Q: The target is an XRE family transcriptional regulator from Bacillota, possibly a single domain of it.

Target sequence: MSTGENIKRIRKFRGMTQKELGIAIGIGEESASPRMAQYETDNRTPRKEMLHKMAVVLDVDPRNISIPTGYREEDMIYRLLVLEDYFPEMKLERNLQTGDVAINFHNKKLNEFLFTWGVIRGKRAKGLISEEEYWEWKYKLQK

Starting minibinder: NVTMPIDDLMALSDKEAALLFAKNIKEGYGIDPNSPKDIEFGLSKVKYNLDALGMDYEGNEQAARDYLSAQ

Here is the predicted structure of the unmutated complex.
């Protein structure tokens, strides 16, 4: 999901026009609507300061507007939230004995891949393939 | 079932959920039905799960206790 698409969805969720949002983040009245249209079509990307202004006005965490690319747990949460947009049949499944939660995508292609990947990881863990062989598989994978 | 979609858990009645958690907790932790200490531990886990789902533990505590203490 692009930054512009997220701005548009959140703005509509808040019931704001492009003009209203543009004025609220400090754009002049005559430029507000066309400048917001540029942001929402990704023809202009908000920099850090503008991103935070939008987040304050829209009353959301800025990581819902600009999805993080990092791998810290706090970044991964916002990346996980995006998954339902692409995999609407996904389910969150709870292990009733441990309380652990897993994602089931309910997607034949992804499930077949995840099973294959799990088998290859298991072979490496048992010493049936080397680290080099594992990384060769991974880097040559064509899906 | 050991693993279940959360949507399906939330569709259960409070009593059905209490018994399902009691069953899975008893099996998963190996609750000794003759140990009061084990039964109280199992009940604490049932309570935690029902509270997390917004379900009534107090009204279903006895059903869960009966399941955990059964031979």
């Amino acid at each position: 999901m692009s930054t512009g698409e997220n701005i548009k969805r959140i703005r509509k969720f808040r019931g704001m026009t492009q003009k209203e949002l543009g004025i609220a983040i400090g754009i002049g009245e005559e430029s507000a609507s066309p400048r917001m249209a540029q942001y929402e079509t990704d023809n202009r990307t908000p920099r850090k300061e503008m991103l935070h202004k939008m987040a304050v006005v829209l009353d959301v965490d800025p990581r819902n507007i600009s999805i993080p690319t990092g791998y810290r747990e706090e970044d991964m949460i916002y990346r996980l939230l995006v998954l339902e947009d692409y995999f609407p049949e996904m389910k969150l499944e709870r292990n009733l004995q441990t309380g652990d939660v897993a994602i089931n995508f309910h997607n034949k292609k992804l499930n077949e891949f995840l099973f294959t990947w799990g088998v290859i990881r298991g072979k490496r863990a048992k010493g049936l393939i080397s680290e080099e062989e594992y990384w060769e598989w991974k880097y040559k994978l064509q899906k | 079932n050991v693993t279940m979609p959360i949507d399906d858990l939330m569709a259960l009645s409070d009593k059905e959920a209490a018994l399902l958690f009691a069953k899975n907790i008893k099996e998963g932790y190996g609750i000794d039905p003759n140990s009061p200490k084990d039964i109280e531990f199992g009940l604490s886990k049932v309570k935690y799960n029902l509270d997390a789902l917004g379900m009534d533990y107090e009204g279903n505590e006895q059903a869960a206790r009966d399941y955990l203490s059964a031979q």

A: All structures and binding effects here are computed, not measured.

Q: The binder's E27, in helix 2, only grazes the target's Q97. Is the binder with E27→W predicted to be weaker or stronger?

A: Weaker. Tryptophan still only grazes Q97, so it probably gives up a water-friendly side chain for bulk that finds no partner. The starting design remains the running best.

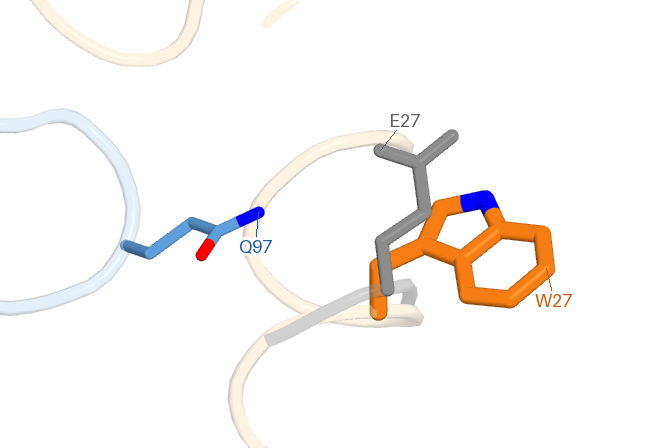
E27→W near the target's Q97, with the old side chain gray, the new one orange and target residues blue. Dashes in these pictures mark polar contacts in a single prediction; only those that persist from model to model count as bonds in the text.

Q: M4, in the binder's strand, makes a backbone-to-backbone hydrogen bond with the target's R94. Does M4→W weaken or strengthen predicted binding?

A: Neither; it's about steady, and the replacement isn't kept. The backbone bond survives and W4 rests against the target's L96, but the binder's L9 and L20 lose touch with that leucine. Other contacts come and go too, so gains and losses may cancel.

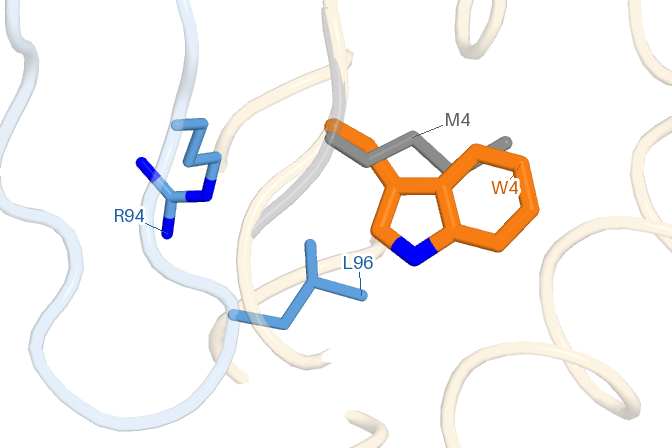
M4→W with the target's R94 and L96.

Q: The binder's V2, in the opening loop, bonds backbone to backbone with the target's L96 and leans on Q97. N49, in helix 3, hydrogen-bonds to the target's R94. Does V2→N + N49→Q leave modelled binding intact?

A: Yes, and it improves it, making this mutant the running best. N2 keeps the backbone bond but leaves Q97, which the binder's Y29 now touches. Q49 holds R94 and also hydrogen-bonds to the target's backbone at N95 and L96. Glutamine's extra reach may help, though this mutant alone can't separate the two replacements.

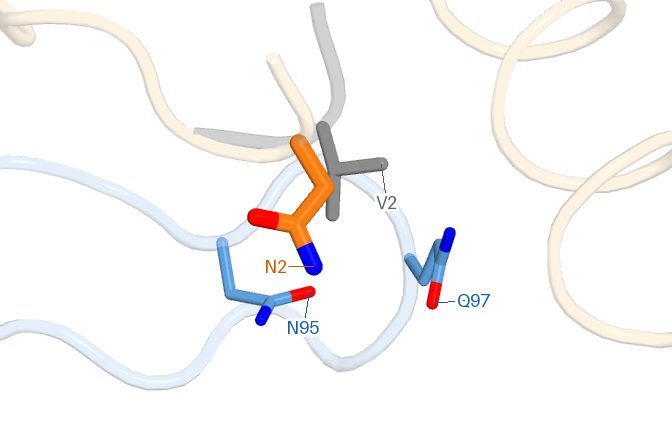
V2→N with the target's N95 and Q97.

Q: G28, in the binder's helix 2, just brushes the target's Q97. Should we expect weaker or stronger binding with G28→Y?

A: Much weaker, so it's dropped. Tyrosine lies against the target's Q97 and T98, but the binder's N24 and Y29 lose their hold on Q97, and Q49 loses its bond to N95. The ring probably crowds a loop that glycine leaves room for.

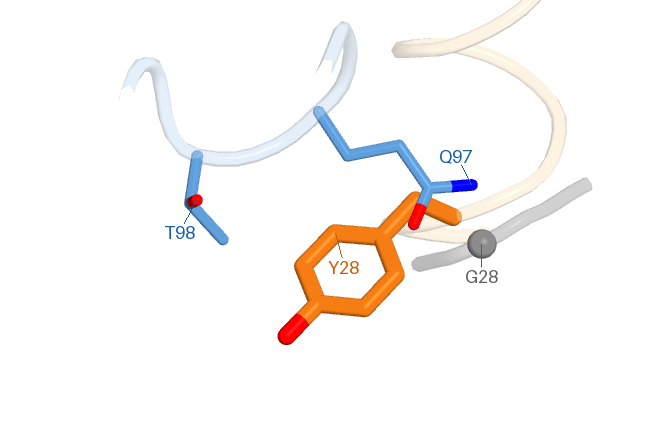
G28→Y with the target's Q97 and T98.

Q: The binder's I6, starting helix 1, bonds to the backbone of the target's L92 and nestles against L92 and V101. Is I6→V predicted to weaken or strengthen binding?

A: It weakens it and isn't kept. The backbone bond stays, but the side-chain packing goes. Valine, one carbon smaller, seems too short for this hydrophobic patch.

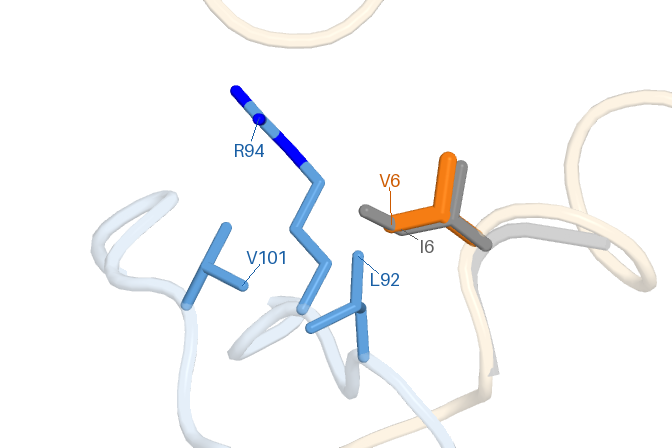
I6→V with the target's L92, R94 and V101.

Q: In the running best, M4 bonds to the target's R94 backbone and touches L96, while G28 sits lightly by Q97. Does M4→E + G28→E leave predicted binding intact?

A: No, it impairs it severely and is discarded. No reliable bound arrangement emerges, so there are no new contacts to read. A charge beside L96 could be costly, as could any side chain at position 28, but neither replacement can be singled out.

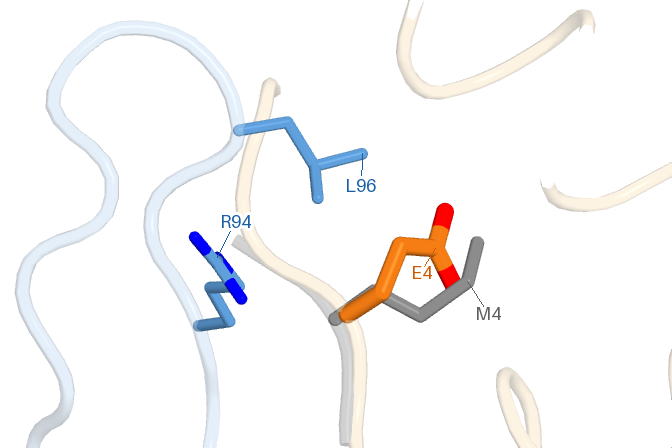
M4→E with the target's R94 and L96.

Q: The binder's L9, in helix 1, lies against the target's R94 and L96, and Y29, in helix 2, against Q97. Weaker or stronger in the prediction: L9→K + Y29→F?

A: Far weaker, with no trustworthy placement on the target, so neither is kept. Lysine would bring positive charge near R94 and into a greasy contact, while phenylalanine lacks tyrosine's hydroxyl. Either or both could be responsible.

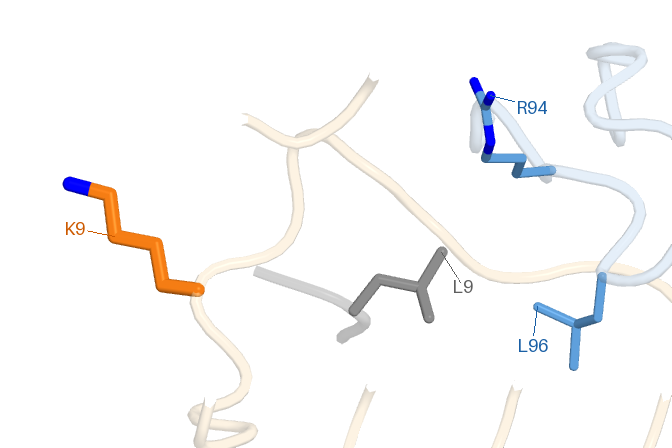
L9→K, laid onto the earlier design's pose, with the target's R94 and L96.

Q: P5, in the binder's strand, rests on the target's E93, and Y29 still meets Q97. Does P5→L + Y29→H weaken or strengthen computed binding?

A: It weakens it greatly, and the running best stands. L5 touches the target's K91 as well as E93, but H29 scarcely reaches Q97. Losing proline's rigidity or tyrosine's larger ring might explain it. Both mutants lacking Y29 fare badly, though each carries another replacement.

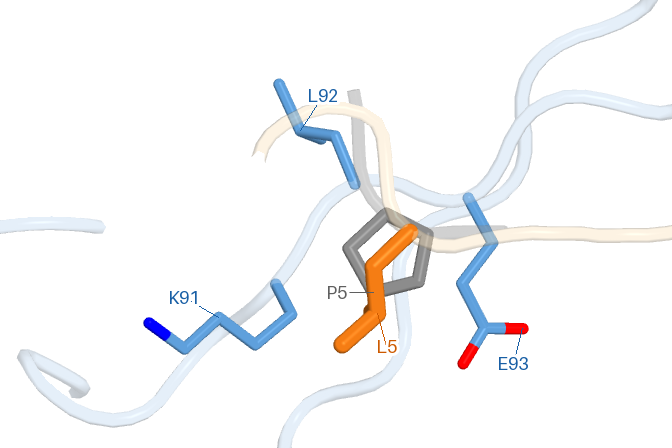
P5→L with the target's K91, L92 and E93.

Q: In the binder's helix 3, K45 has no lasting target contact, and Y48 skims the target's R94, T98 and G99. Is K45→Y + Y48→T expected to leave binding intact?

A: No, it impairs it badly and is set aside. The binder has no dependable predicted position on the target. Such faint original contacts don't explain the loss, though threonine's poor fit to helices might contribute.

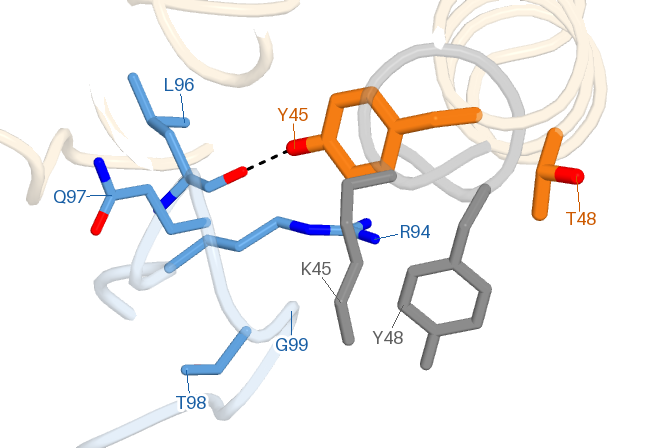
K45→Y + Y48→T with the target's R94, L96, Q97, T98 and G99.

Q: The binder's N1, in the opening loop, brushes the target's L96, and L20, in helix 2, presses against it. Is modelled binding weaker or stronger with N1→S + L20→Q?

A: Weaker, so both are dropped. S1 makes no consistent contact, Q20 only grazes L96, and the binder's P5 slips off the target's E93. Polar glutamine is plausibly a poor partner for leucine, but the serine may share the blame.

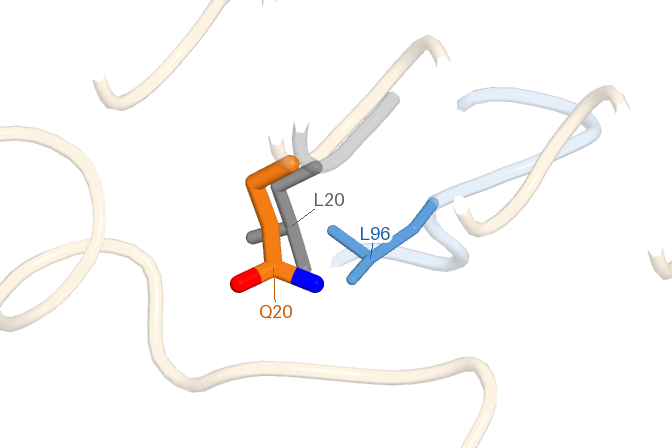
L20→Q with the target's L96.

Q: A52, in the binder's helix 3, hardly reaches the target's R94. Does A52→D weaken or strengthen predicted binding?

A: It strengthens it, and D52 joins N2 and Q49 in the running best. Aspartate sits against R94 and forms a salt bridge with it. The gain probably comes from giving that positive side chain a negative partner, which alanine can't supply.

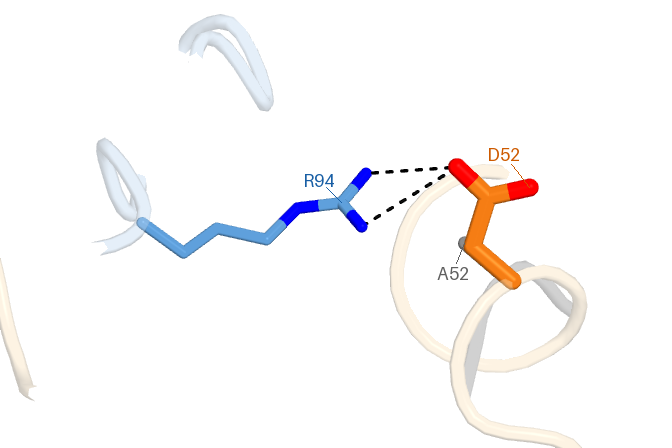
A52→D with the target's R94.

Q: F21, in the binder's helix 2, sets its ring against the target's L96. Does F21→N leave computed binding intact?

A: No, it impairs it sharply, so F21 stays. Asparagine makes only glancing contact with L96, while the binder's Y29 and Q49 lose their links to the target's Q97 and N95. The ring likely both covers L96 and supports the surrounding binder.

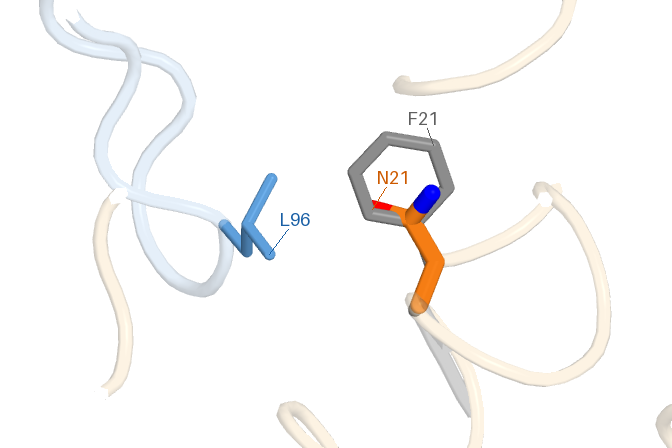
F21→N with the target's L96.

Q: The binder's L20 also lies against the target's L96. Weaker or stronger, as predicted: the binder with L20→Y?

A: Much weaker, and it isn't kept. Tyrosine still touches L96, so the contacts don't explain the drop. Taken with the glutamine mutant, this suggests that the position needs leucine's compact, nonpolar shape.

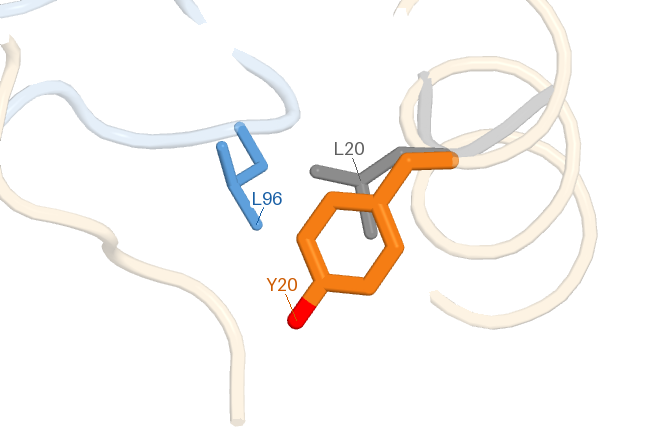
L20→Y with the target's L96.

Q: Back at F21, the binder's ring beside the target's L96, is F21→M expected to weaken or strengthen binding?

A: It weakens it greatly and is discarded. Methionine keeps no steady contact with the target, and new contacts from the binder's T3 to N95 and Q49 to L96 don't compensate. Since polar asparagine and hydrophobic methionine both fall short, the ring's size and rigidity probably matter.

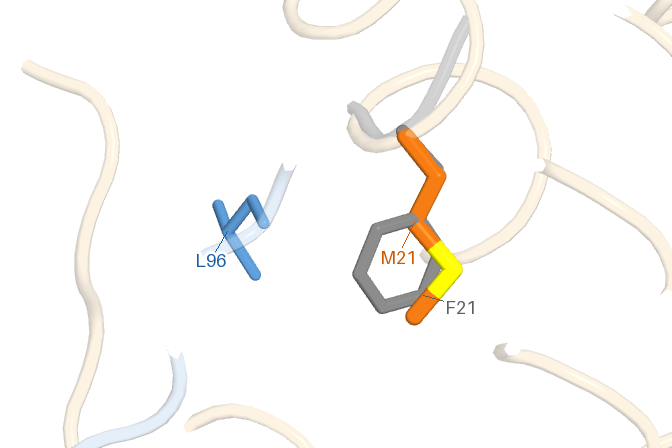
F21→M with the target's L96.

Q: The binder's Q49 hydrogen-bonds to the target's R94 and to the backbone of N95 and L96. Does the reversal Q49→N leave predicted binding intact?

A: No, it impairs it, so Q49 stays. Asparagine keeps the R94 bond but loses those to the backbone. This isolates position 49 and suggests that glutamine's extra carbon lets its amide reach them. The contribution of V2→N remains unknown.

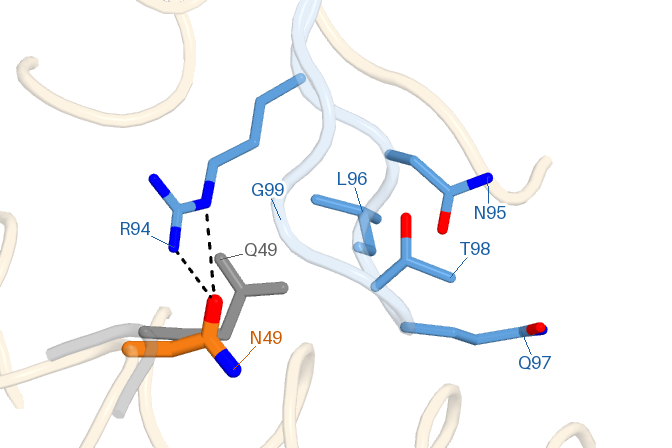
Q49→N with the target's R94 through G99.

Q: T3, in the binder's strand, makes only slight contact with the target's E93 through L96. Is the binder with T3→W modelled as weaker or stronger?

A: Stronger, and it becomes the running best. Tryptophan spreads over the target's E93, R94 and N95 and across to D100, V101 and A102 on the neighboring strand. Its broad ring likely covers a surface that threonine leaves open.

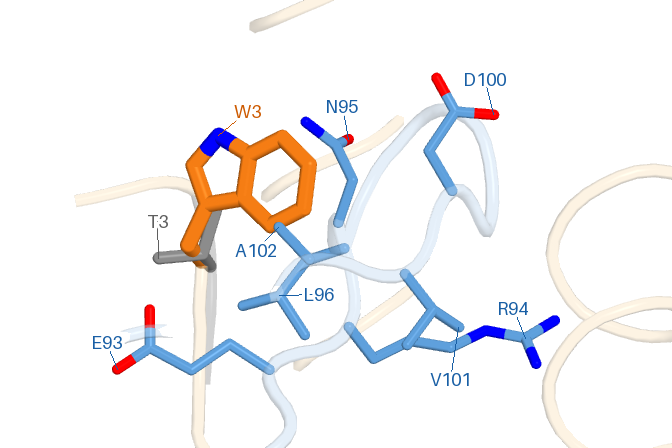
T3→W with the target's E93 through L96 and D100 through A102.

Q: I25, in the binder's helix 2, lightly touches the target's L96 and Q97. Does I25→T weaken or strengthen predicted binding?

A: It weakens it greatly and isn't kept. Threonine has no stable target contact, the binder's Y29 leaves Q97, and Q49 loses its bonds to R94 and N95. Isoleucine probably acts as hydrophobic support that keeps those side chains in place.

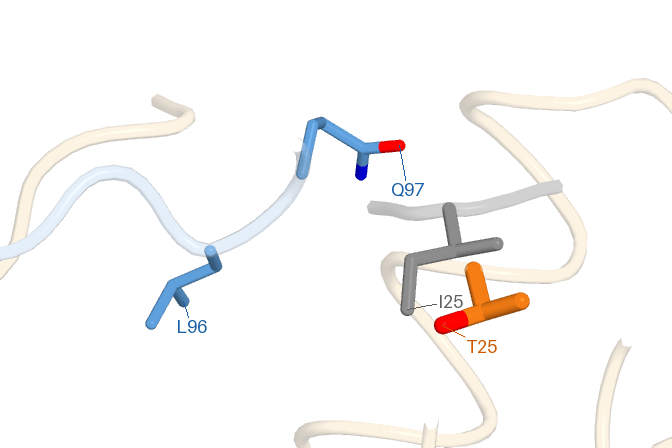
I25→T with the target's L96 and Q97.

Q: Which design is best overall?

A: The one carrying V2→N + T3→W + N49→Q + A52→D. It is predicted to bind far better than the starting design, and its modelled interface is confident.

Final sequence: NNWMPIDDLMALSDKEAALLFAKNIKEGYGIDPNSPKDIEFGLSKVKYQLDDLGMDYEGNEQAARDYLSAQ

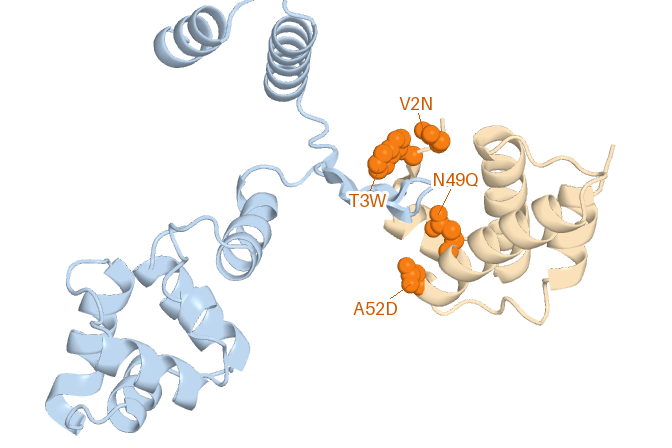
The whole final complex, with the target pale blue, the binder pale orange and side chains that differ from the start as orange spheres.

Q: What does this target want from a binder?

A: The predictions favor pairing with the target's strand and loop from K91 to Q97, through backbone bonds from binder positions 2, 4 and 6 to L96, R94 and L92. Along that stretch they favor a broad aromatic at 3 and isoleucine at 6, with P5 and the salt bridge from D7 to the target's K91 retained.

The target's L96 suits a fitted hydrophobic cradle, especially the binder's L20 and F21, joined by M4 and L9 and supported by I25. The target's R94 suits aspartate at binder position 52 and glutamine at 49, which also reaches the loop backbone. Beside the target's Q97, the best design keeps N24, G28 and Y29.

The predictions argue against shortening the binder's side chains at 6 or 49, making the cradle polar or reshaping it, and adding bulk at 27 or 28. Even a residue that scarcely meets the target may hold the interface together.